# A nanobody against a bacterial GGDEF domain

The target is a GGDEF domain-containing protein from Gammaproteobacteria, and the most distinctive feature of the site studied here is a tyrosine on one of its helices, an aromatic ring in a stretch of small alanines. GGDEF domains are best known for making the bacterial signalling molecule cyclic di-GMP. The structures and the outcomes below are all computed, not measured: each effect on binding is a prediction, made by scoring interfaces that a model generated.

Target sequence: LFQFLERLLAEKAGKSPVAVLMLDLDRFKPINDQHGHPAGDAVLYAIAERLSACVSQDDTVARMGGDEFPLLLPSQGDREIALKRAIQVAELILGRLARPFPLEGREFFVTASIGVALS

The binder is a nanobody, a single antibody domain that meets its target through three loops, CDR1, CDR2 and CDR3. Residues are numbered sequentially along each chain.

Starting binder sequence: QVQLQESGGGLVQAGGSLRLSCAASGSTSGIFRYGWYRQAPGKQRELVAVILVGTPNYADSVKGRFTISRDNAKNTVYLQMDSLRPEDTAVYYCNALSLGLILRRYWGQGTQVTVSS

The predicted pose of the binder on its target:
């Protein structure tokens, strides 16, 4: 899996920087433990939907394990432009995930942590 | 790889009905969301209806008039459009999200819906 991400990063980097966001879901395991795996899966799909709205078609959203989402954000600009966009996307993601997930008559609350790095 | 093919568009008088279909083919098992979007000339594409893991949601402008549904056996999603209005005139696009290792978004080519007054 990490080799897959490294290959994608190499293919997208070319001569321009690529920002990598590592999204980790906080305390996701209790959702599976308390409500079962089907509920956990529904929350993960709802998260994936919100992530898809925060990125462009040139960006990559991947899933690692049950609760990690690496994102690759290629840039046509320099490192400062790439970093500025990466921070903007990270803030947008955190804002969108802060809203409750209304699924099957319940509301689920998920928080996340995002690490940012440049290639 | 997923291919989406819309059908069912056409010309209809105001107050009439149409049913759009979107057939999905290829590696469809990872699809967790289907959506219908529309784009009128000179306007931005807008979400009309979505079905996320079996749960439908609608734009306010179409609630009570449009119904999204899914036939898993046929890998087909439908948009039943009733009480059509001239402002519903647009190209309607089918959209799908799938999640394997990579989140992927797929679009159909679109089908024209024209509502005459």
């Amino acid at each position: 899996l990490f080799q897959f991400l490294e290959r994608l990063l190499a293919e997208k980097a070319g001569k321009s920087p690529v920002a990598v966001l590592m999204l980790d879901l906080d305390r996701f395991k209790p959702i599976n433990d308390q409500h079962g795996h089907p509920a956990g899966d529904a929350v993960l799909y709802a998260i994936a939907e919100r992530l898809s709205a925060c990125v462009s078609q040139d960006d990559t959203v991947a899933r690692m394990g049950g609760d990690e989402f690496p994102l690759l954000l290629p840039s046509q600009g320099d490192r400062e432009i790439a970093l500025k966009r990466a921070i903007q996307v990270a803030e947008l993601i955190l804002g969108r995930l802060a809203r409750p997930f209304p699924l099957e008559g319940r509301e689920f609350f998920v928080t996340a942590s995002i690490g940012v790095a440049l290639s | 790889q997923v291919q989406l093919q819309e059908s069912g568009g056409g010309l209809v008088q105001a107050g009439g009905s149409l049913r759009l279909s979107c057939a999905a083919s290829g590696s469809t098992s990872g699809i967790f969301r289907y959506g219908w979007y529309r784009q009128a000339p000179g306007k931005q594409r807008e979400l009309v209806a979505v079905i996320l893991v079996g749960t439908p949601n609608y734009a306010d402008s179409v609630k009570g008039r449009f119904t999204i549904s899914r036939d898993n056996a046929k890998n087909t999603v439908y948009l039943q459009m009733d009480s059509l209005r001239p402002e519903d005139t647009a190209v309607y696009y089918c959209n799908a999200l799938s999640l394997g290792l990579i989140l992927r978004r797929y679009w159909g080519q679109g089908t024209q819906v024209t509502v005459s007054s």

The target's tyrosine is Tyr45. On the same helix lie Ala46, Ala48 and Glu49, and beside them runs a loop from Thr60 to Arg63. In the starting model, the binder's CDR1 sets Phe32 against Tyr45, Ala48 and Glu49, while its Arg33 forms a salt bridge with Glu49. CDR2 adds Leu52 and Val53, which rest on the helix. CDR3 reaches the loop, where the backbones of binder Leu101 and Leu103 hydrogen-bond to the backbones of target Arg63 and Val61. Each design below is compared with the running best, which at first is this starting binder.

1. Judged against the running best, Leu99→Gly confers much diminished predicted binding to the target, so the edit is dropped. Leu99 sits in CDR3, where its side chain lies against the target's Tyr45 and Arg63. Glycine has no side chain to put there, and the model no longer finds a definite placement for the residue. The likely reason is the lost hydrophobic bulk, since this is the only edit in the design.

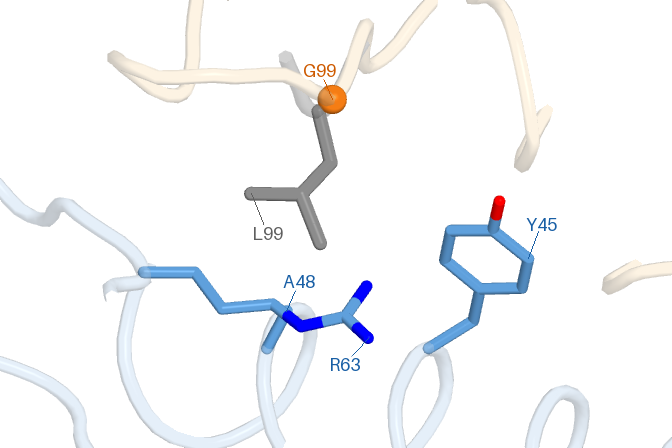
Close-up of Leu99→Gly, with the old side chain in gray, the new residue in orange and the target's Tyr45, Ala48 and Arg63 in blue. Throughout, dashed lines are the polar contacts of just the one model drawn; only those that persist from model to model count as bonds in the text.

2. The Val50→Glu/Leu52→Tyr/Leu101→Ile variant shows greatly reduced predicted binding to the target, and the running best stands. Val50, in CDR2, has no lasting contact with the target. Its neighbor Leu52 covers Ala46 and Glu49, and Leu101 in CDR3 contributes a backbone hydrogen bond to Arg63. None of the three new residues is placed with confidence. Because they arrive together, the blame cannot be assigned, though a new acid in a loop that lies near Glu49 may be unhelpful.

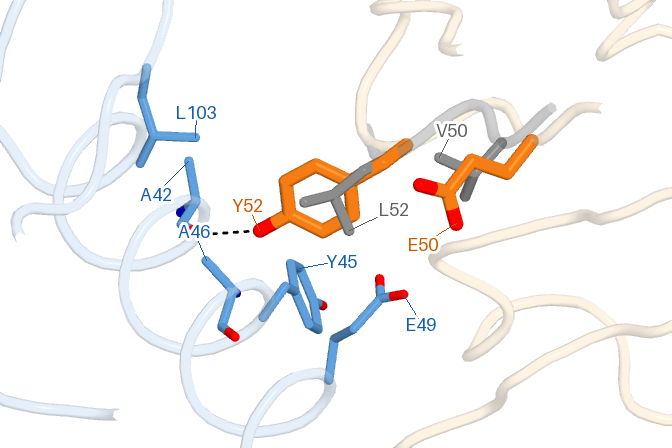
Close-up of Leu52→Tyr and Val50→Glu, with the target's Ala42, Tyr45, Ala46, Glu49 and Leu103.

3. When Phe32→Leu/Leu103→Ala is introduced, the complex with the target is predicted to be far weaker, and neither edit is kept. Phe32 is the CDR1 aromatic that lies on Tyr45, Ala48 and Glu49. The binder's Leu103, in CDR3, touches Ser52 and Val61 and also hydrogen-bonds to Val61 through its backbone. Both replacements are smaller, and both positions lose their clear pose. Lost hydrophobic surface is a reasonable inference, but the design does not show which edit matters more.

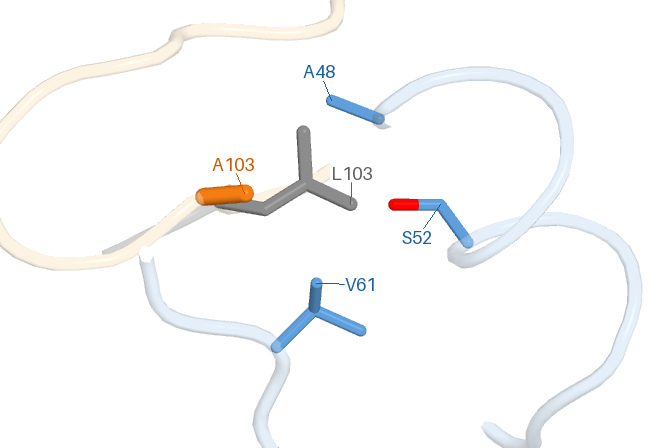
Close-up of Leu103→Ala, with the target's Ala48, Ser52 and Val61.

4. Swapping in Phe32→Tyr/Leu101→Arg/Ile102→Val is predicted to leave the binder a much weaker binder of the target, so the starting design remains the running best. The tyrosine keeps an aromatic ring in CDR1 and adds a hydroxyl. In CDR3, valine is a slightly trimmed isoleucine at a position that rests on Phe4, Thr60 and Ala62. The largest change in character is at 101, where an arginine now comes close to the target's own Arg63. Repulsion between like charges is a plausible cause, although the three edits are not separated.

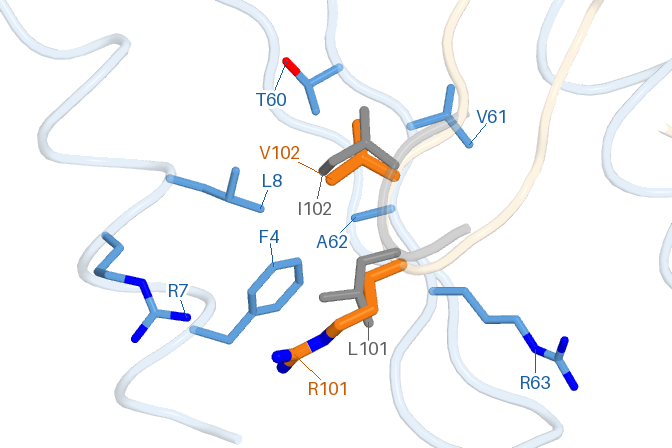
Close-up of Ile102→Val and Leu101→Arg, with the target's Phe4, Arg7, Leu8, Thr60, Val61, Ala62 and Arg63.

5. Judged against the running best, Leu52→Phe/Val53→Leu confers improved predicted binding to the target, and both edits are carried forward. These are neighbors in CDR2. Leu52 covered Ala46 and Glu49; Phe52 keeps both and adds Tyr45. Val53 touched Tyr45 alone; Leu53 touches Tyr45 and Ala42. Two larger hydrophobic side chains probably cover more of this helix, but the pair was tried only together, so the gain belongs to both.

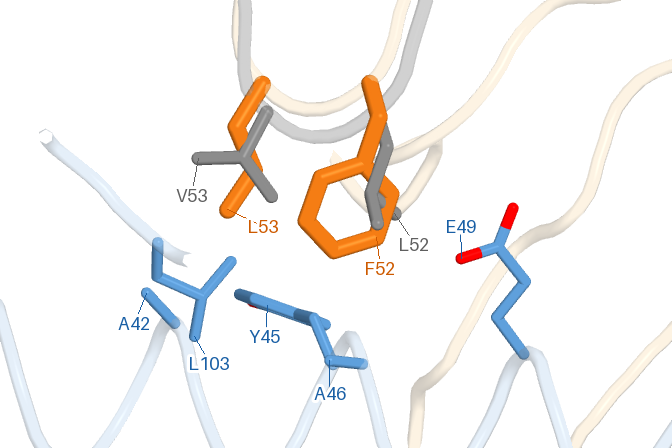
Close-up of Leu52→Phe and Val53→Leu, with the target's Ala42, Tyr45, Ala46, Glu49 and Leu103.

6. The Leu101→Glu variant shows improved predicted binding to the target and becomes the running best. In the previous design, Leu101 in CDR3 leaned on Phe4 while its backbone hydrogen-bonded to Arg63. Glu101 retains both contacts and gains a salt bridge with the target's Arg7. The edit stands alone, so the gain is its own, and the new pairing of opposite charges is the likely source. It outweighs one small loss elsewhere, Phe32's contact with Ala48.

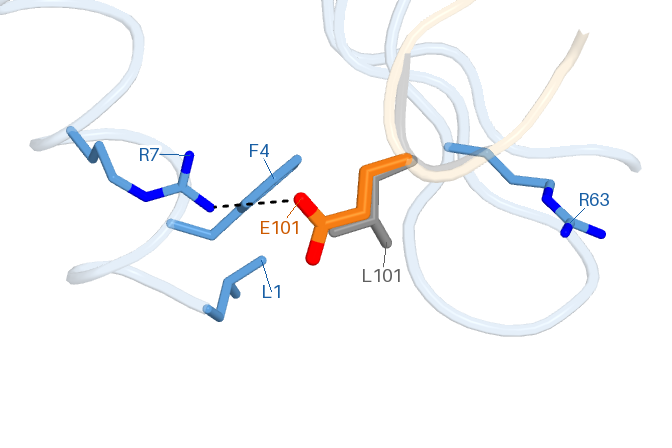
Close-up of Leu101→Glu, with the target's Leu1, Phe4, Arg7 and Arg63.

7. When Leu99→Ile is introduced, the complex with the target is predicted to be weaker, and leucine stays. Leucine and isoleucine are equally hydrophobic and the same size, differing only in where the chain branches. Yet Ile99 holds on to Tyr45 and loses Arg63. Elsewhere Ile102 picks up Phe4, while Glu101 loses its salt bridge with Arg7. This position seems sensitive to side-chain shape as well as to bulk.

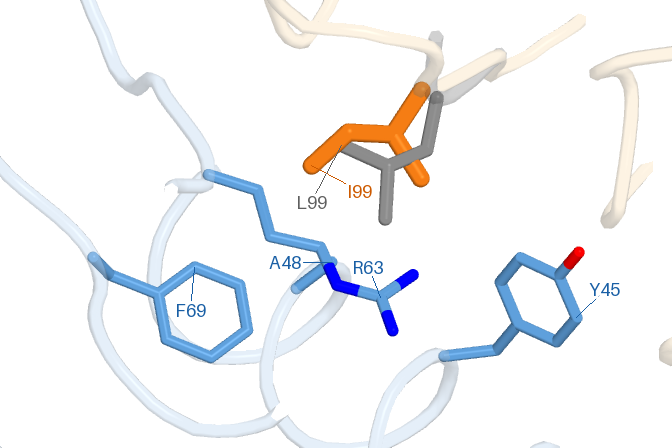
Close-up of Leu99→Ile, with the target's Tyr45, Ala48, Arg63 and Phe69.

8. Swapping in Phe32→Leu/Leu53→Trp/Leu97→His is predicted to leave the binder a much weaker binder of the target, and the running best is unchanged. Phe32 and Leu53 both lie on Tyr45, with Leu53 also on Ala42, and Leu97 in CDR3 rests on Glu49. The design removes one aromatic, adds a very large one next door and puts a polar ring at 97. No new side chain is placed clearly. Tryptophan may simply be too big for the space beside Ala42, but the edits are confounded.

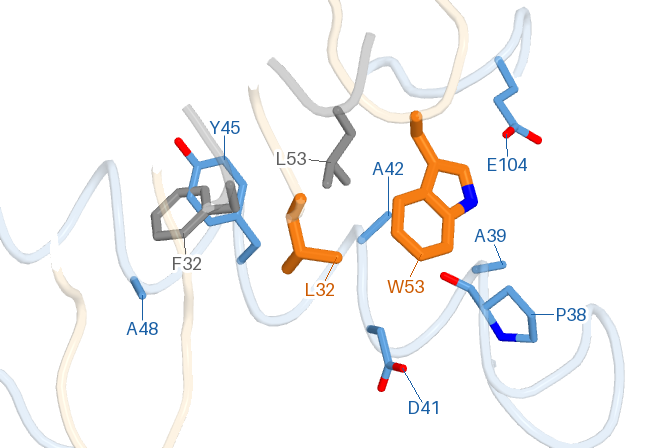
Close-up of Leu53→Trp and Phe32→Leu, with the target's Pro38, Ala39, Asp41, Ala42, Tyr45, Ala48 and Glu104.

9. Judged against the running best, Gly54→Thr/Leu97→Tyr/Arg105→Lys confers improved predicted binding to the target, and all three edits are carried forward. Thr54, in CDR2, has no lasting contact, just as Gly54 had none. Lys105, at the end of CDR3, keeps only a marginal touch on Ser52, as Arg105 did. Tyr97 still covers Glu49, now with a larger, aromatic side chain. Leu99 gains Ala48, while Ile102 loses Ala62. The contacts point most toward position 97, but they do not prove its share.

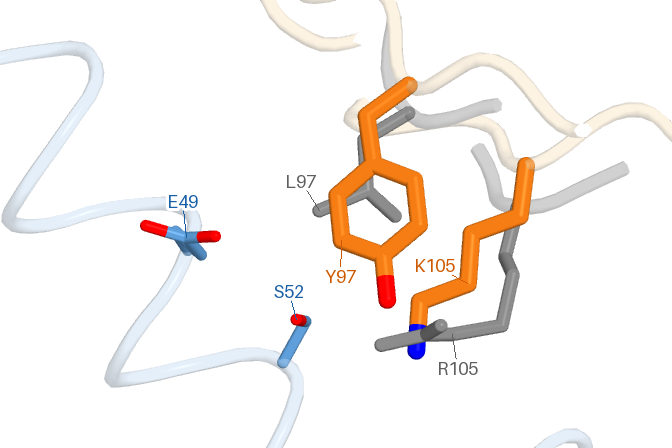
Close-up of Leu97→Tyr and Arg105→Lys, with the target's Glu49 and Ser52.

10. The Tyr97→Asp/Leu99→Lys/Gly100→Glu variant shows greatly reduced predicted binding to the target, and it is set aside. All three positions are in CDR3. Tyr97 covers Glu49, Leu99 lies among Tyr45, Ala48 and Arg63, and Gly100 comes only marginally near Arg63. The edits place an acid by Glu49 and a lysine by Arg63, so like charges meet in two places, and the hydrophobic contact of Leu99 is given up as well. Any of these could explain the lost pose.

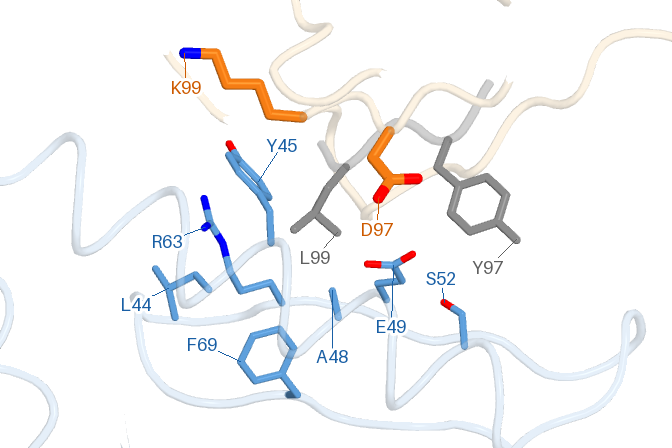
Close-up of Leu99→Lys and Tyr97→Asp, with the target's Leu44, Tyr45, Ala48, Glu49, Ser52, Arg63 and Phe69.

11. When Ser98→Ala is introduced, the complex with the target is predicted to be no different, and the running best keeps its serine. Ser98 sits in CDR3 between two contact residues, yet it makes no lasting contact of its own, and neither does Ala98. Removing a small hydroxyl that touches nothing would be expected to cost little.

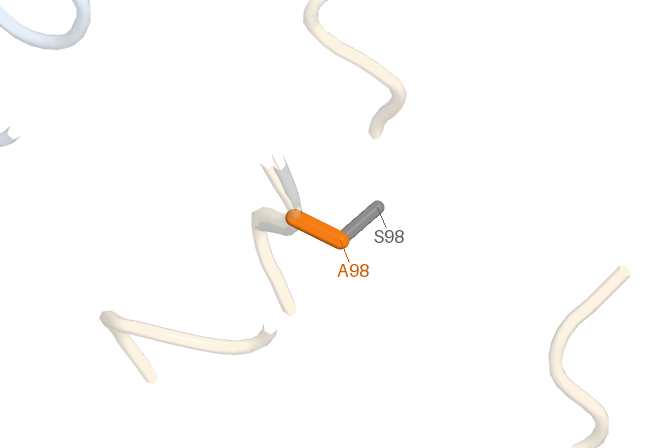
Close-up of Ser98→Ala, where no target residue is close enough to be drawn.

12. Swapping in Ile102→Thr is predicted to leave the binder an equally good binder of the target, so the edit is not carried forward. Ile102 in CDR3 lies against Leu8 and Thr60. Thr102 keeps both and also reaches Ala62. Threonine is smaller and more polar than isoleucine but is branched in the same way, which may be why the exchange is tolerated.

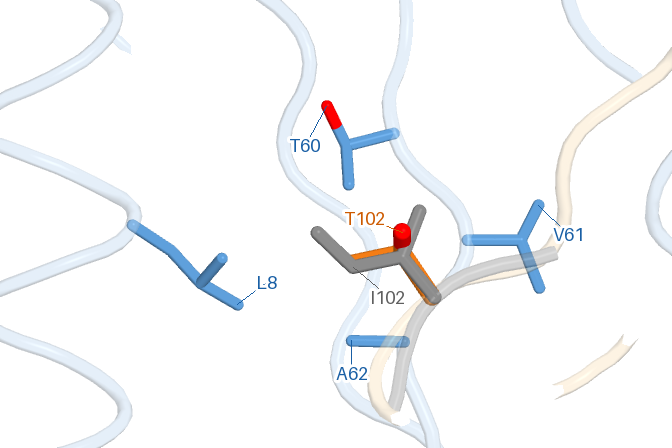
Close-up of Ile102→Thr, with the target's Leu8, Thr60, Val61 and Ala62.

13. Judged against the running best, Ser98→Ala/Ile102→Thr/Arg104→Ile confers no change in predicted binding to the target, and nothing is adopted. Positions 98 and 104, both in CDR3, lack lasting contacts before and after. Thr102 keeps Thr60, gains Ala62 and this time loses Leu8. Giving up the charge of Arg104 has no visible price here, which fits a side chain that does not engage the target.

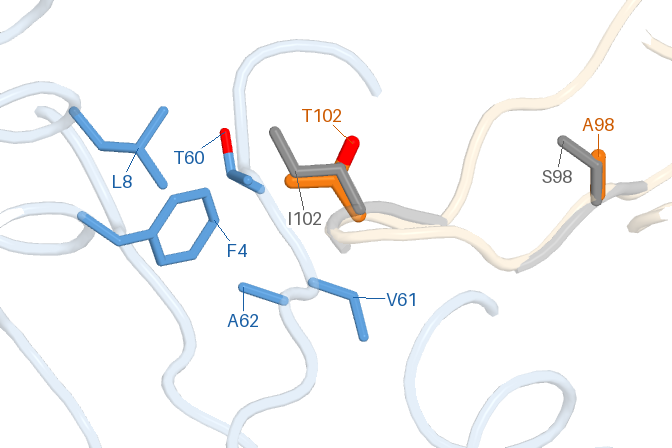
Close-up of Ile102→Thr and Ser98→Ala, with the target's Phe4, Leu8, Thr60, Val61 and Ala62.

14. The Phe52→Ile/Leu99→Phe/Glu101→Gln variant shows greatly reduced predicted binding to the target, and the running best stands. Phe52 spans Tyr45, Ala46, Glu49 and the target's Leu103; Ile52 only grazes Tyr45 and Glu49. Phe99 leaves Tyr45 and turns to Val61, Ala62 and Phe69, while keeping Ala48 and Arg63. Gln101 still reaches Phe4 and the backbone of Arg63, but without a charge it has no salt bridge with Arg7. Tyr97 also loses Glu49. Several good contacts go at once, so no single edit can be blamed.

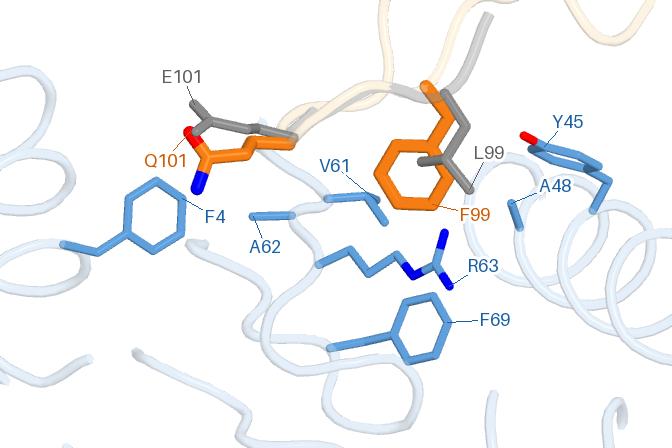
Close-up of Leu99→Phe and Glu101→Gln, with the target's Phe4, Tyr45, Ala48, Val61, Ala62, Arg63 and Phe69.

15. When Asn57→Thr/Ser98→Ala/Ile102→Thr is introduced, the complex with the target is predicted to be no different, and the running best is retained. Asn57, in CDR2, makes no lasting contact, and Thr57 makes none either; the same holds for position 98. Thr102 again trades Leu8 for Ala62 while keeping Thr60. Small polar changes away from the contact surface seem to matter little.

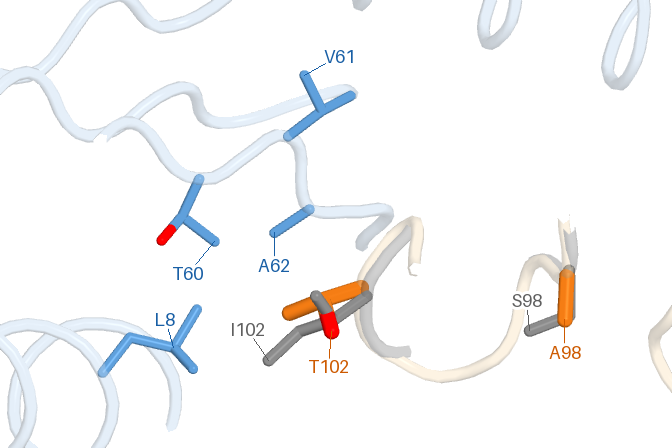
Close-up of Ile102→Thr and Ser98→Ala, with the target's Leu8, Thr60, Val61 and Ala62.

16. Swapping in Asn57→Thr/Ile102→Thr is predicted to leave the binder an equally good binder of the target, and neither edit is carried forward. Position 57 stays out of contact. Thr102 keeps Leu8 and Thr60 and adds Ala62. That extra contact brings no predicted gain, a reminder that more contacts need not mean tighter binding.

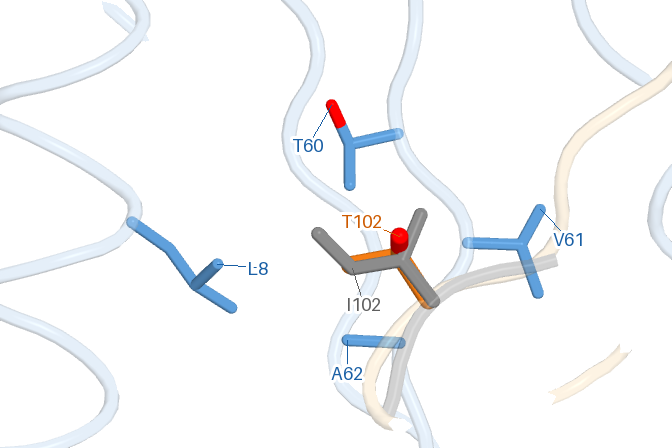
Close-up of Ile102→Thr, with the target's Leu8, Thr60, Val61 and Ala62.

17. Judged against the running best, Phe52→Trp/Tyr97→Lys/Ile102→Thr confers much diminished predicted binding to the target, and the edits are dropped. Phe52 covers Tyr45, Ala46, Glu49 and the target's Leu103, and Tyr97 covers Glu49. None of the new residues settles into a clear pose. Threonine at 102 was harmless in earlier designs, so suspicion falls on the other two. Tryptophan may be too large at 52, and lysine gives up the aromatic ring at 97; its charge, opposite to that of Glu49, evidently does not rescue the design.

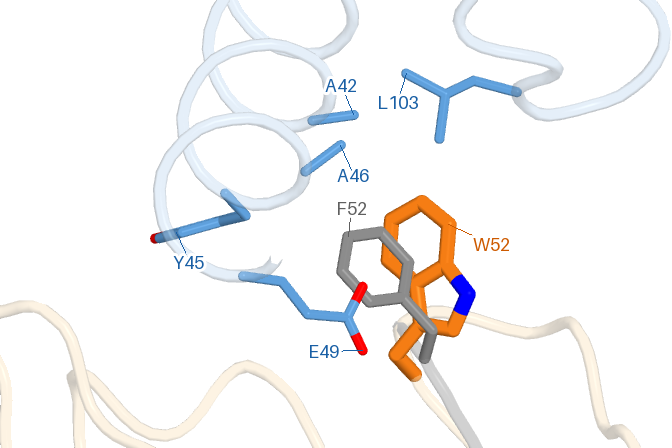
Close-up of Phe52→Trp, laid onto the earlier design's pose, with the target's Ala42, Tyr45, Ala46, Glu49 and Leu103.

The overall best is therefore the design reached in paragraph 9. It carries Leu52→Phe, Val53→Leu, Gly54→Thr, Leu97→Tyr, Leu101→Glu and Arg105→Lys, and is predicted to bind far better than the starting binder.

Final binder sequence: QVQLQESGGGLVQAGGSLRLSCAASGSTSGIFRYGWYRQAPGKQRELVAVIFLTTPNYADSVKGRFTISRDNAKNTVYLQMDSLRPEDTAVYYCNAYSLGEILRKYWGQGTQVTVSS

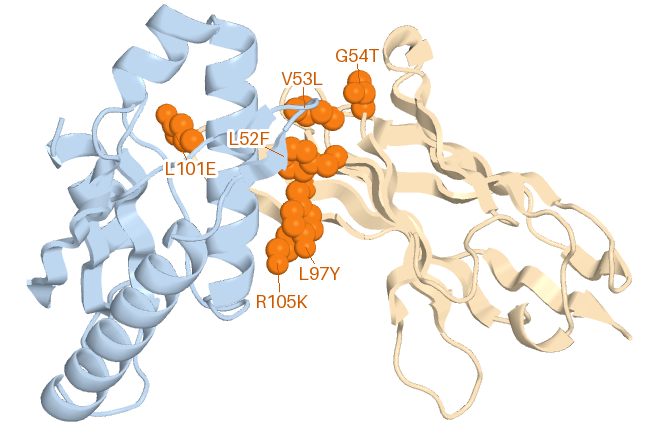
The whole final complex, with the target in pale blue, the binder in pale orange and the side chains that differ from the start shown as orange spheres.

What does this target want from a binder? Around Tyr45, the predictions favor well-fitted hydrophobic side chains. Phenylalanine at 52 and leucine at 53 improve the design as a pair, while the designs carrying tyrosine, isoleucine or tryptophan at 52, or tryptophan at 53, all fall well short, always with other edits present. Position 99 gives the clearest lesson: leucine is favored, and glycine and isoleucine each weaken the predicted binding on their own. Lysine and phenylalanine there appear only in failing combinations.

Charge should answer charge. Glutamate at 101 suits the target's Arg7 and improves the design by itself, whereas arginine and glutamine appear there only in weaker combinations. Arg33 pairs with Glu49 throughout the favored designs and was never edited. Over that same Glu49, tyrosine at 97 is part of an improved design, while those with histidine, aspartate or lysine do much worse. An acid is the replacement most sensibly avoided there.

Phe32 and the binder's Leu103 are best left alone, though changes to them were never tested singly. Position 102 is more forgiving, since threonine does as well as isoleucine. Positions 57, 98 and 104 make no lasting contact, and the edits tried there change little, so they offer freedom rather than affinity in these predictions.